Reading the interface of a minibinder for amino-acid acetyltransferase

Our starting design is a helical minibinder of 92 residues, and its target is an amino-acid acetyltransferase from Oxalobacteraceae. All structures and outcomes here are computed predictions, and none comes from an experiment.

The target sequence: MATIRQATTADLPEIGQILENAGLPFSDIGPSHLPDFLVVEKDSAVVGCVGIERYGRDALLRSLAVDASRQGVGQGRHLVEAIEAHARQSGIARLFLLTTSASGFFEDHGYRAIAREDAPEALRHSTQFSKFCPASAVCMEKDLTQATKAGE

The starting binder: MREIFKMLMGMSREERERYLEENYSVSELAELALSNGRYMLENFPFKDERTKRLLELYIYRLEEAKERDLPEDMRELAMAFFRFMRRVYNSR

This is the structural model for those sequences.
């Protein structure tokens, strides 16, 4: 039985392992990020995570990863749906993200590609945008104010 | 240290957490977890690198919480460390 819940400090080591195995940054994630991070737990183990970084009413979706084991397979969709719900409840109007290989997955969730220069200035200067993601990563956005359309 | 660790691993989760809460300040608890974690890194015959790496990440986060003097984080991480170590111990 898999459940998605808000991350706690106790989860930081397992989040770090999942992100490290996925080749994603984890050393910048600390307790202050955790109100905006979610984990999926299965059989008392964290098998996936996702978070947002807030910039006013915009936010950057980051650190989406699932355990390469069969335990985490299929949980990425649920994590995206859950973090979007969290973002909406938190007053976020628009989500952004950078991806090198998953643009089709995010298109299926209502994201569309944009030029990086069209992203909000605060996001463009974020550490994720400017330092962690390669220049080849595609920037994508989703307007959350239309979140009640079919497929919720 | 080894004797305390063996005693702790023999307790139920509730007994262990209560015992730790009653007998250690938060700083002492974090140091107990770190001392046991470091000992395990050097001495425990890990079956796989994934478990060993996770132990390293617990130590990393405990050291960070201790360095920054974050008592609630030290407590949460230390309790999670002992739950993790119980799982490792049970998988022997």
């Amino acid at each position: 039985m898999a459940t998605i819940r808000q991350a706690t400090t106790a989860d930081l080591p397992e989040i770090g392992q999942i992100l490290e195995n996925a080749g994603l940054p984890f050393s910048d994630i600390g307790p202050s990020h955790l109100p905006d991070f979610l984990v999926v737990e299965k059989d008392s183990a964290v098998v996936g995570c996702v978070g947002i970084e807030r910039y006013g009413r915009d936010a950057l979706l980051r650190s989406l990863a699932v355990d390469a084991s069969r335990q985490g397979v299929g949980q990425g969709r649920h994590l995206v749906e859950a973090i979007e719900a969290h973002a909406r409840q938190s007053g976020i109007a628009r989500l952004f993200l950078l991806t090198t290989s998953a643009s089709g997955f995010f298109e299926d969730h209502g994201y569309r590609a944009i030029a990086r220069e069209d992203a909000p200035e605060a996001l463009r200067h974020s550490t994720q945008f400017s330092k962690f993601c390669p220049a080849s990563a595609v920037c994508m956005e989703k307007d959350l104010t239309q979140a009640t359309k079919a497929g919720e | 240290m080894r004797e305390i660790f063996k005693m702790l691993m023999g307790m139920s989760r509730e007994e262990r957490e209560r015992y730790l809460e009653e007998n250690y300040s938060v700083s002492e608890l974090a140091e107990l977890a770190l001392s046991n974690g470091r000992y395990m890194l050097e001495n425990f015959p890990f079956k796989d690198e994934r478990t060993k790496r996770l132990l390293e990440l617990y130590i990393y986060r405990l050291e960070e919480a201790k360095e920054r003097d974050l008592p609630e984080d030290m407590r949460e991480l230390a309790m999670a460390f002992f739950r993790f170590m119980r799982r490792v111990y049970n998988s022997r």

The binder lays its fourth and fifth helices against a helical stretch of the target and the neighbouring loops. From helix 4, Leu54, Leu57, Tyr58 and Arg61 gather around target Pro13, while Arg50 and Arg53 form salt bridges with target Asp67 and Glu20. From helix 5, Asp73, Glu76 and Leu77 meet target Thr9, and Ala80 rests on target Ala10.

Every mutation is in the binder. Each design is compared with the parent sequence, meaning the best one so far.

Problem. Tyr58 packs on target Pro13, while Asp73 hydrogen-bonds to target Thr9 and lies against target Pro31. Estimate whether p.Tyr58Val with p.Asp73Phe improves, impairs or maintains binding.

Solution. It likely impairs binding severely, and no reliable pose emerges. Valine offers the proline less surface, and phenylalanine cannot make the aspartate's hydrogen bond. Either could be responsible.

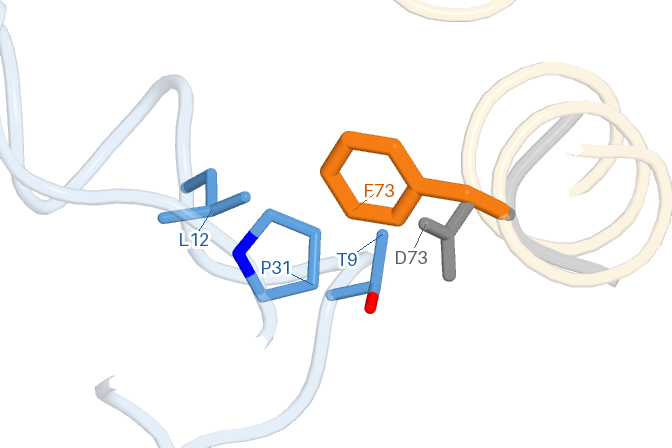
p.Asp73Phe overlaid on the parent pose near target Thr9, Leu12 and Pro31, with the old side chain gray, the new one orange and target residues blue. Here and below, any dashes link polar atoms that lie close in one sampled model; a bond that most other predictions lack is treated as absent in the text.

Problem. Glu76 touches target Thr9, and Leu77 touches both Thr9 and Pro13. True or false: p.Glu76Thr with p.Leu77His would boost affinity.

Solution. False; predicted affinity falls steeply, and the binder cannot be placed with confidence. A polar histidine may fit poorly against the proline, and threonine is shorter than glutamate and less comfortable in a helix.

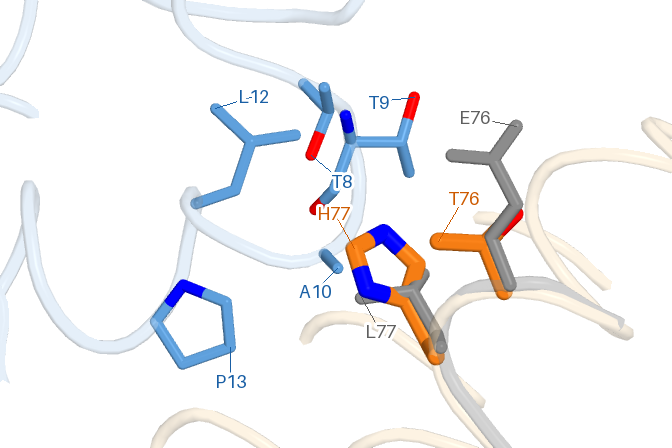
p.Leu77His and p.Glu76Thr overlaid on the parent pose near target Thr9, Ala10 and Pro13.

Problem. Tyr58 sits on target Pro13, and Arg83 only grazes target Ala10. Do p.Tyr58Val and p.Arg83Phe make a better or a worse binder?

Solution. A much worse binder is predicted, again without a dependable pose. Val58 has now fared badly with two different partners, which casts suspicion on losing the tyrosine ring, although neither design isolates it.

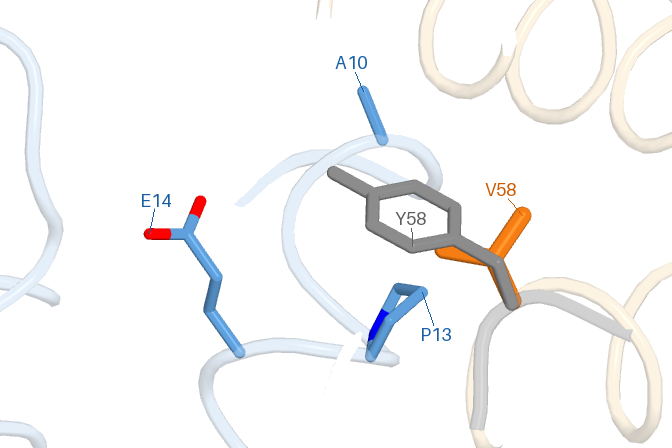
p.Tyr58Val overlaid on the parent pose beside target Ala10, Pro13 and Glu14.

Problem. Arg61 packs on target Leu12 and Pro13, next to Tyr58, and hydrogen-bonds to the backbone of target Phe26 and Ile29. Tell me whether the variant with p.Tyr58Lys and p.Arg61Glu gains or loses affinity.

Solution. It loses a great deal of predicted affinity, and its placement is uncertain. Glutamate cannot donate hydrogen bonds to backbone carbonyls, and both new charges would lie near a nonpolar patch, where shedding water is probably costly.

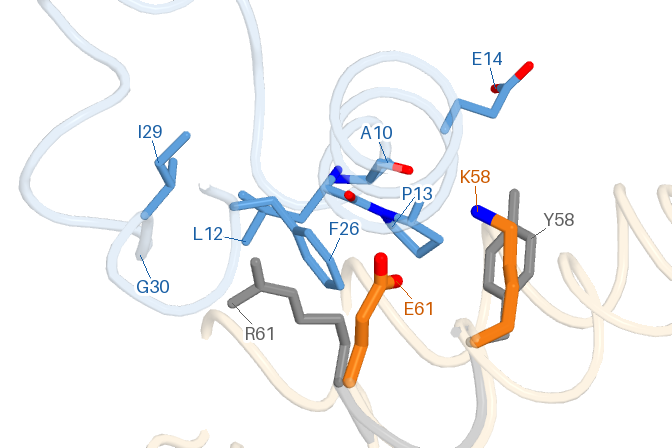
p.Arg61Glu and p.Tyr58Lys overlaid on the parent pose near target Leu12, Pro13, Phe26 and Ile29.

Problem. Arg53 pairs with target Glu20, and Leu54 fits against target Pro13, Glu14 and Gln17. Is binding better after p.Arg53Leu and p.Leu54Phe, or not?

Solution. It is predicted to be far worse, with no convincing arrangement of the two chains. Leucine cannot keep the salt bridge, and a rigid ring may be too bulky for position 54.

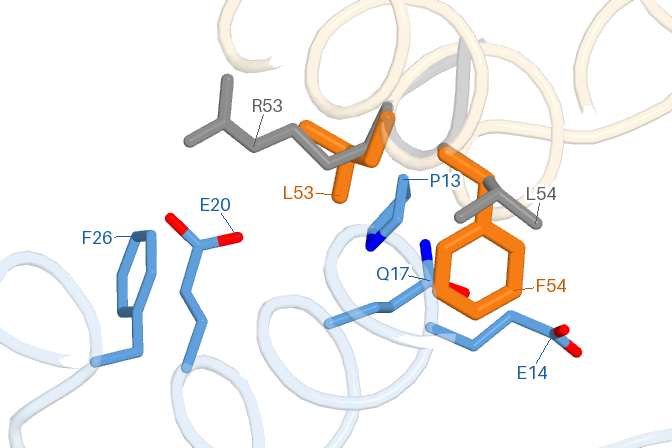
p.Leu54Phe and p.Arg53Leu overlaid on the parent pose near target Pro13, Glu14, Gln17 and Glu20.

Problem. Arg16, in helix 2, has no lasting contact with the target. Arg61 reaches over target Leu12 and Pro13 to the loop backbone. Estimate the effect on binding of p.Arg16Met with p.Arg61Phe.

Solution. Binding likely improves. Phe61 gives up the backbone hydrogen bonds but packs on target Leu12, Pro13 and Phe26, a nonpolar cluster that plausibly suits a ring better than a charge. Met16 stays clear of the target, though an indirect contribution is possible. Both mutations enter the parent sequence.

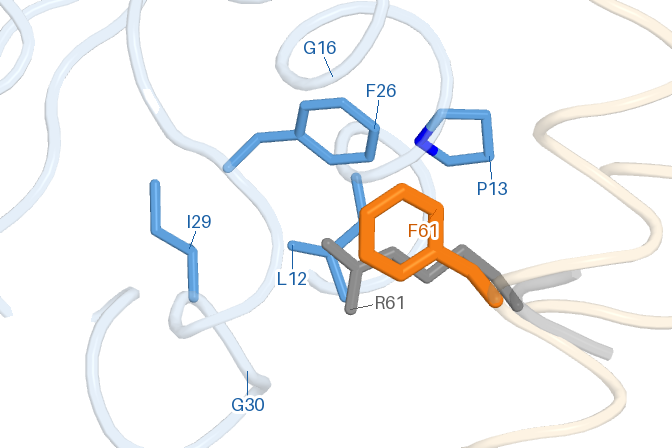
p.Arg61Phe among target Leu12, Pro13, Gly16 and Phe26.

Problem. Phe61 now occupies that cluster, and Asp73 still hydrogen-bonds to target Thr9. True or false: p.Phe61Tyr with p.Asp73Leu would raise affinity.

Solution. False; predicted affinity goes down. Tyr61 keeps target Leu12 and Pro13 but loses Phe26. Leu73 packs on target Thr9 and Pro31 without the hydrogen bond, and Glu76 and Leu77 slip off Thr9. Arg50 gains a hydrogen bond to target Ser69, but the looser hold on Thr9 may outweigh it.

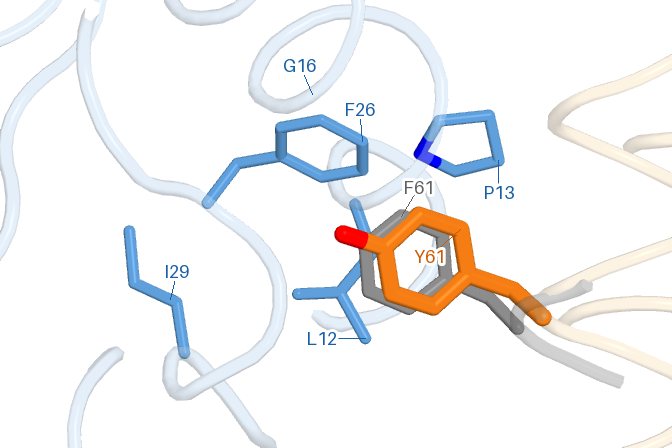
p.Phe61Tyr beside target Leu12, Pro13 and Phe26.

Problem. Glu64 and Ala65, further along helix 4, make no steady contact with the target. Would you judge the binder better or worse with p.Glu64Arg and p.Ala65Leu?

Solution. A better binder, by prediction. Arg64 hydrogen-bonds to the backbone of target Ser27, and Leu65 reaches target Pro31. Glu76 gains a hydrogen bond to the backbone of target Ala10, while Leu77 leaves Thr9. The gain probably comes from extending the interface with a donor for the loop and a nonpolar surface for the proline, though we cannot divide the credit. Both mutations join the parent sequence.

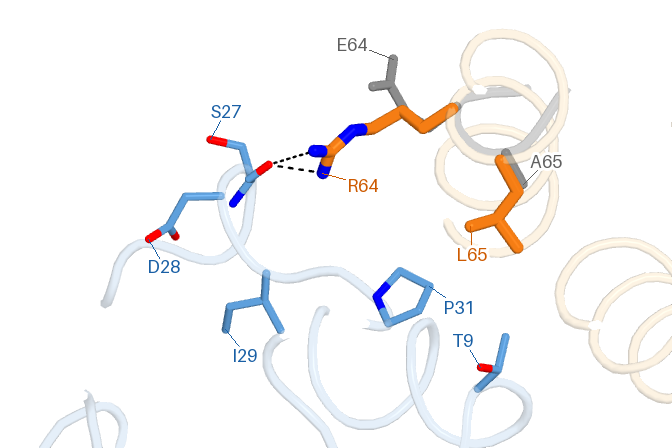
p.Ala65Leu and p.Glu64Arg near target Ser27, Asp28, Ile29 and Pro31.

Problem. Leu65 covers target Pro31. Glu76 packs on target Thr9 and Ala10 and hydrogen-bonds to Thr8 and the Ala10 backbone. Tell me whether p.Leu65Gln with p.Glu76Arg gains or loses affinity.

Solution. It loses predicted affinity. Gln65 still touches target Pro31, as Arg68 now does, but Arg76 keeps only the packing on target Ala10. Asp73 trades its hydrogen bond to target Thr9 for one involving backbone. A carboxylate can accept hydrogen bonds at the start of the target helix and arginine cannot, which may explain the loss, along with the more polar residue at 65.

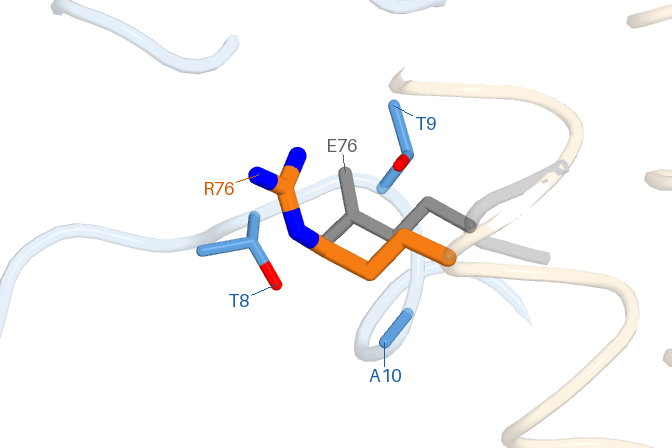
p.Glu76Arg beside target Thr8, Thr9 and Ala10.

Problem. In this parent sequence, Tyr58 still lies on target Pro13, and Asp73 still bonds to target Thr9. Is binding better after p.Tyr58Arg and p.Asp73Phe?

Solution. No, it is predicted to be worse. Arg58 keeps target Pro13 and adds a salt bridge to Glu14, and Phe73 packs on target Thr9 and Pro31. Arg50 gains a hydrogen bond to target Gln17, and Leu77 regains Thr9. However, the bonds from position 73 to Thr9, Glu76 to Ala10 and Arg50 to Asp67 disappear. The new contacts apparently fail to repay those losses.

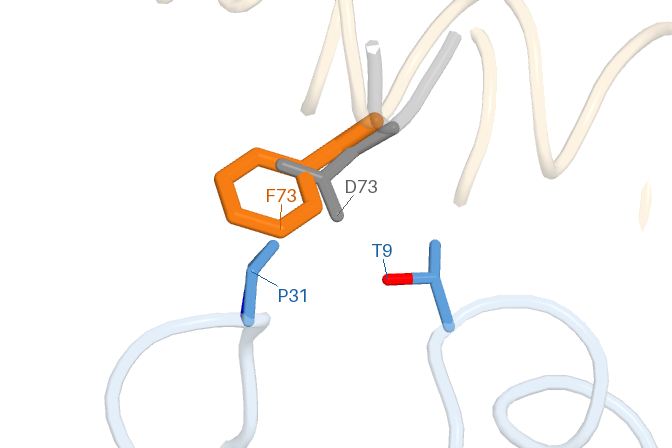
p.Asp73Phe next to target Thr9 and Pro31.

Problem. Glu76 engages target Thr8, Thr9 and Ala10, and Leu77 rests on target Pro13. Estimate whether p.Glu76Arg with p.Leu77Asn improves, impairs or maintains binding.

Solution. It likely impairs binding badly, leaving no trustworthy pose. Arg76 retained a pose when paired with Gln65, so a polar asparagine against the proline may be an added burden.

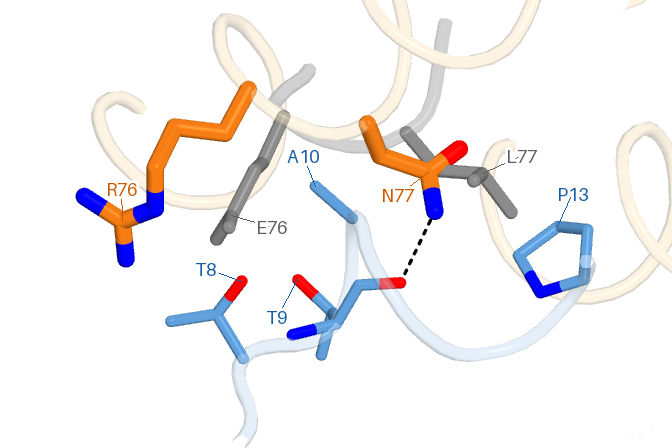
p.Glu76Arg and p.Leu77Asn near target Thr8, Thr9, Ala10 and Pro13.

Problem. Leu54 contacts target Pro13, Glu14 and Gln17, while Leu70, in a binder loop, brushes target Pro31. True or false: p.Leu54Tyr with p.Leu70Val would strengthen binding.

Solution. False; predicted affinity drops sharply. Tyr54 keeps target Glu14 and Gln17 and hydrogen-bonds to the latter, but leaves Pro13. Val70 makes no steady contact, and Tyr60 gains a hydrogen bond to the backbone of target Ser27. As with Phe54, a ring may fit poorly here, although these modest contact changes do not fully explain so large a fall.

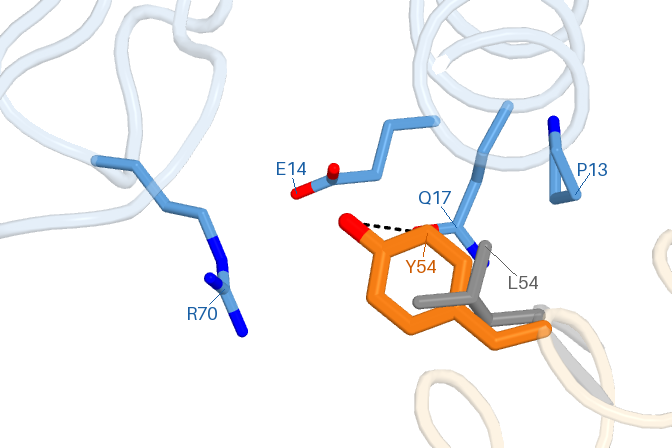
p.Leu54Tyr beside target Pro13, Glu14, Gln17 and Arg70.

Problem. The binder's own Ser27, in helix 3, and Arg68, in helix 4, have no persistent target contacts. Could you assess whether p.Ser27Asp with p.Arg68Glu makes a better or a worse binder?

Solution. Neither; predicted binding stays comparable, and the parent sequence stands. Both new acids remain off the target, which probably explains the tolerance. Elsewhere, Arg50 packs on target Gln17 and Arg64 bonds to the backbone of target Ile29, without evident benefit.

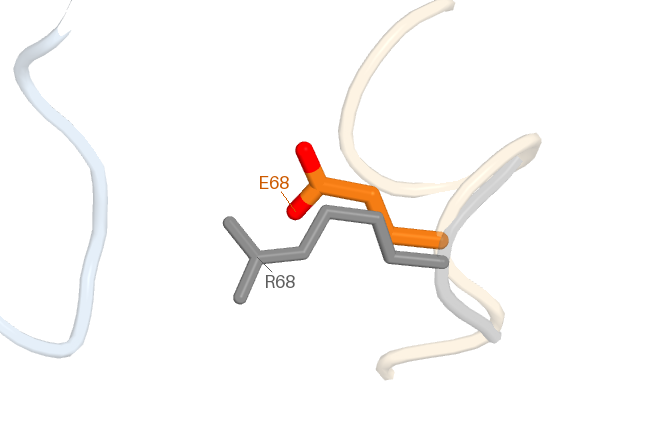
p.Arg68Glu, with no target residue close enough to draw.

Problem. Arg50 has a backbone hydrogen bond with target Gln17 and a salt bridge to Asp67, and Arg53 pairs with target Glu20. Tell me whether p.Arg50Lys with p.Arg53Asn gains or loses affinity.

Solution. Neither; predicted affinity is about the same, so we keep the parent sequence. Lys50 retains the backbone bond and packs on target Gln17, and Asn53 hydrogen-bonds to target Glu20. Both salt bridges vanish, suggesting that other polar contacts serve about as well here.

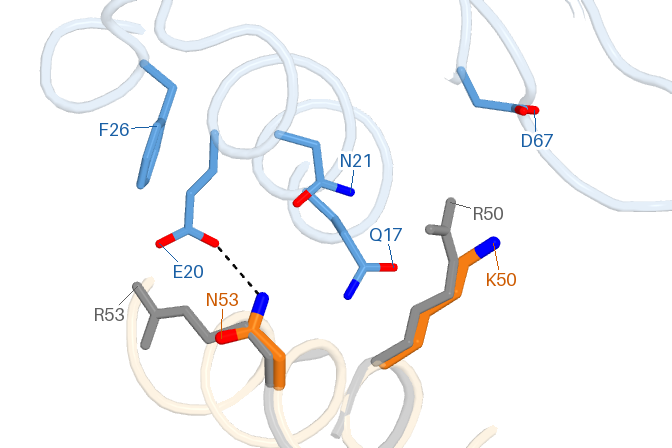
p.Arg50Lys and p.Arg53Asn near target Gln17, Glu20 and Asp67.

Problem. Consider again Tyr58 on target Pro13, and Asp73 on target Thr9 and Pro31. Is binding better after p.Tyr58Leu and p.Asp73Arg, or not?

Solution. It is predicted to be much worse, and the pose is unreliable. Leucine is nonpolar but lacks a flat face for the proline, and arginine puts a long cation in place of a short hydrogen-bond acceptor. Both could matter.

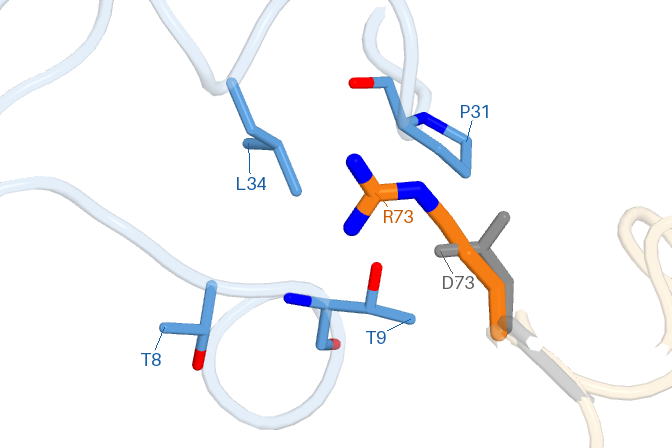
p.Asp73Arg overlaid on the parent pose near target Thr8, Thr9, Pro31 and Leu34.

Problem. Tyr58 contacts target Pro13, and Arg64 bonds to the backbone of target Ser27. Estimate what p.Tyr58Leu with p.Arg64Val does to binding.

Solution. It likely impairs binding greatly, with no settled pose. Valine cannot supply the arginine's hydrogen bond, but earlier parents docked without that bond. This points toward Leu58, although valine may also strain the helix.

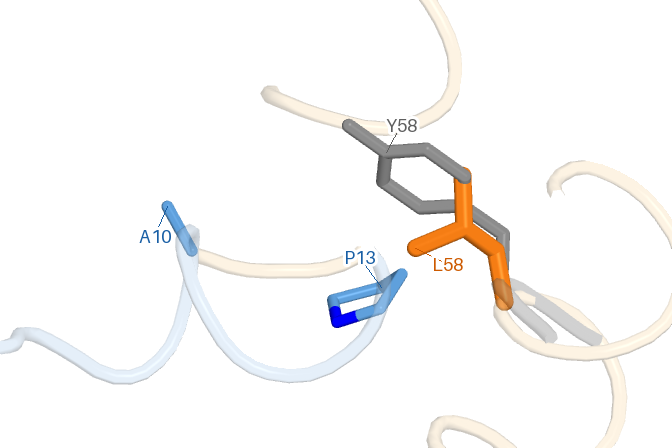
p.Tyr58Leu overlaid on the parent pose beside target Ala10 and Pro13.

Problem. Arg50 meets target Gln17 and Asp67, and Phe61 packs on target Leu12, Pro13 and Phe26. True or false: p.Arg50Lys with p.Phe61Tyr would boost affinity.

Solution. False; predicted affinity stays roughly level, and neither mutation is kept. Lys50 preserves both partners and adds packing on target Gln17. Tyr61 keeps target Leu12 and Pro13 and exchanges packing on Phe26 for a hydrogen bond to its backbone. Tyrosine thus seems acceptable, which suggests that Leu73 was the main liability in the earlier Tyr61 design.

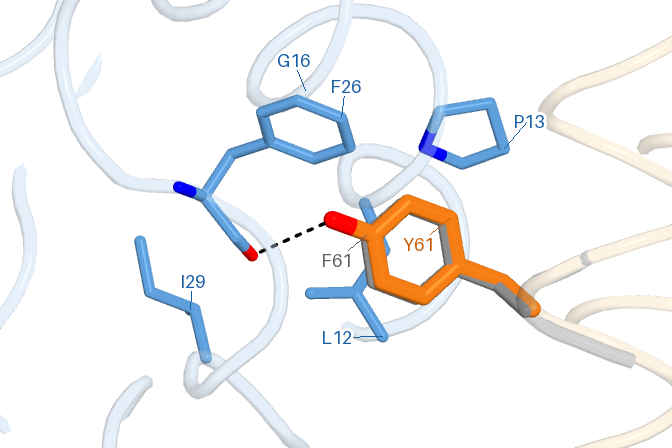
p.Phe61Tyr near target Leu12, Pro13, Phe26 and Ile29.

The best design overall carries p.Arg16Met, p.Arg61Phe, p.Glu64Arg and p.Ala65Leu. It is predicted to bind far better than the starting design, with a confidently modelled interface.

Its sequence: MREIFKMLMGMSREEMERYLEENYSVSELAELALSNGRYMLENFPFKDERTKRLLELYIYFLERLKERDLPEDMRELAMAFFRFMRRVYNSR

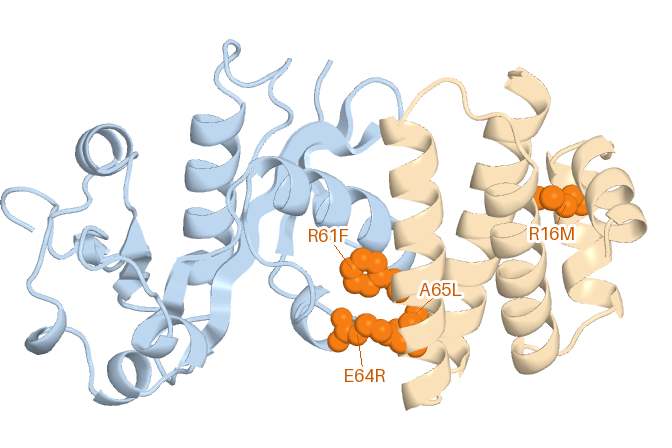
The whole final complex, with the target pale blue, the binder pale orange and side chains that differ from the start as orange spheres.

What does this target want from a binder? Since the mutations came in pairs, single-position preferences are inferences. The predictions favor nonpolar cover around target Pro13, supplied by Leu54, Leu57, Tyr58, Leu77 and an aromatic ring at 61, either phenylalanine or tyrosine. Leu57, Tyr60 and Phe61 also meet target Phe26, and Ala80 rests on target Ala10.

Around this core, they favor a long hydrogen-bond donor at 64 for the backbone of target Ser27, leucine at 65 for target Pro31, and acids at 73 and 76 for target Thr8, Thr9 and Ala10. Positions 50 and 53 appear to tolerate other polar side chains, and binder positions 27 and 68 accept acids.

The predictions argue against rings at 54, polar residues at 77, an acid at 61, and replacing Tyr58, Asp73 or Glu76. Every design containing one of those changes is predicted to bind worse than its parent sequence.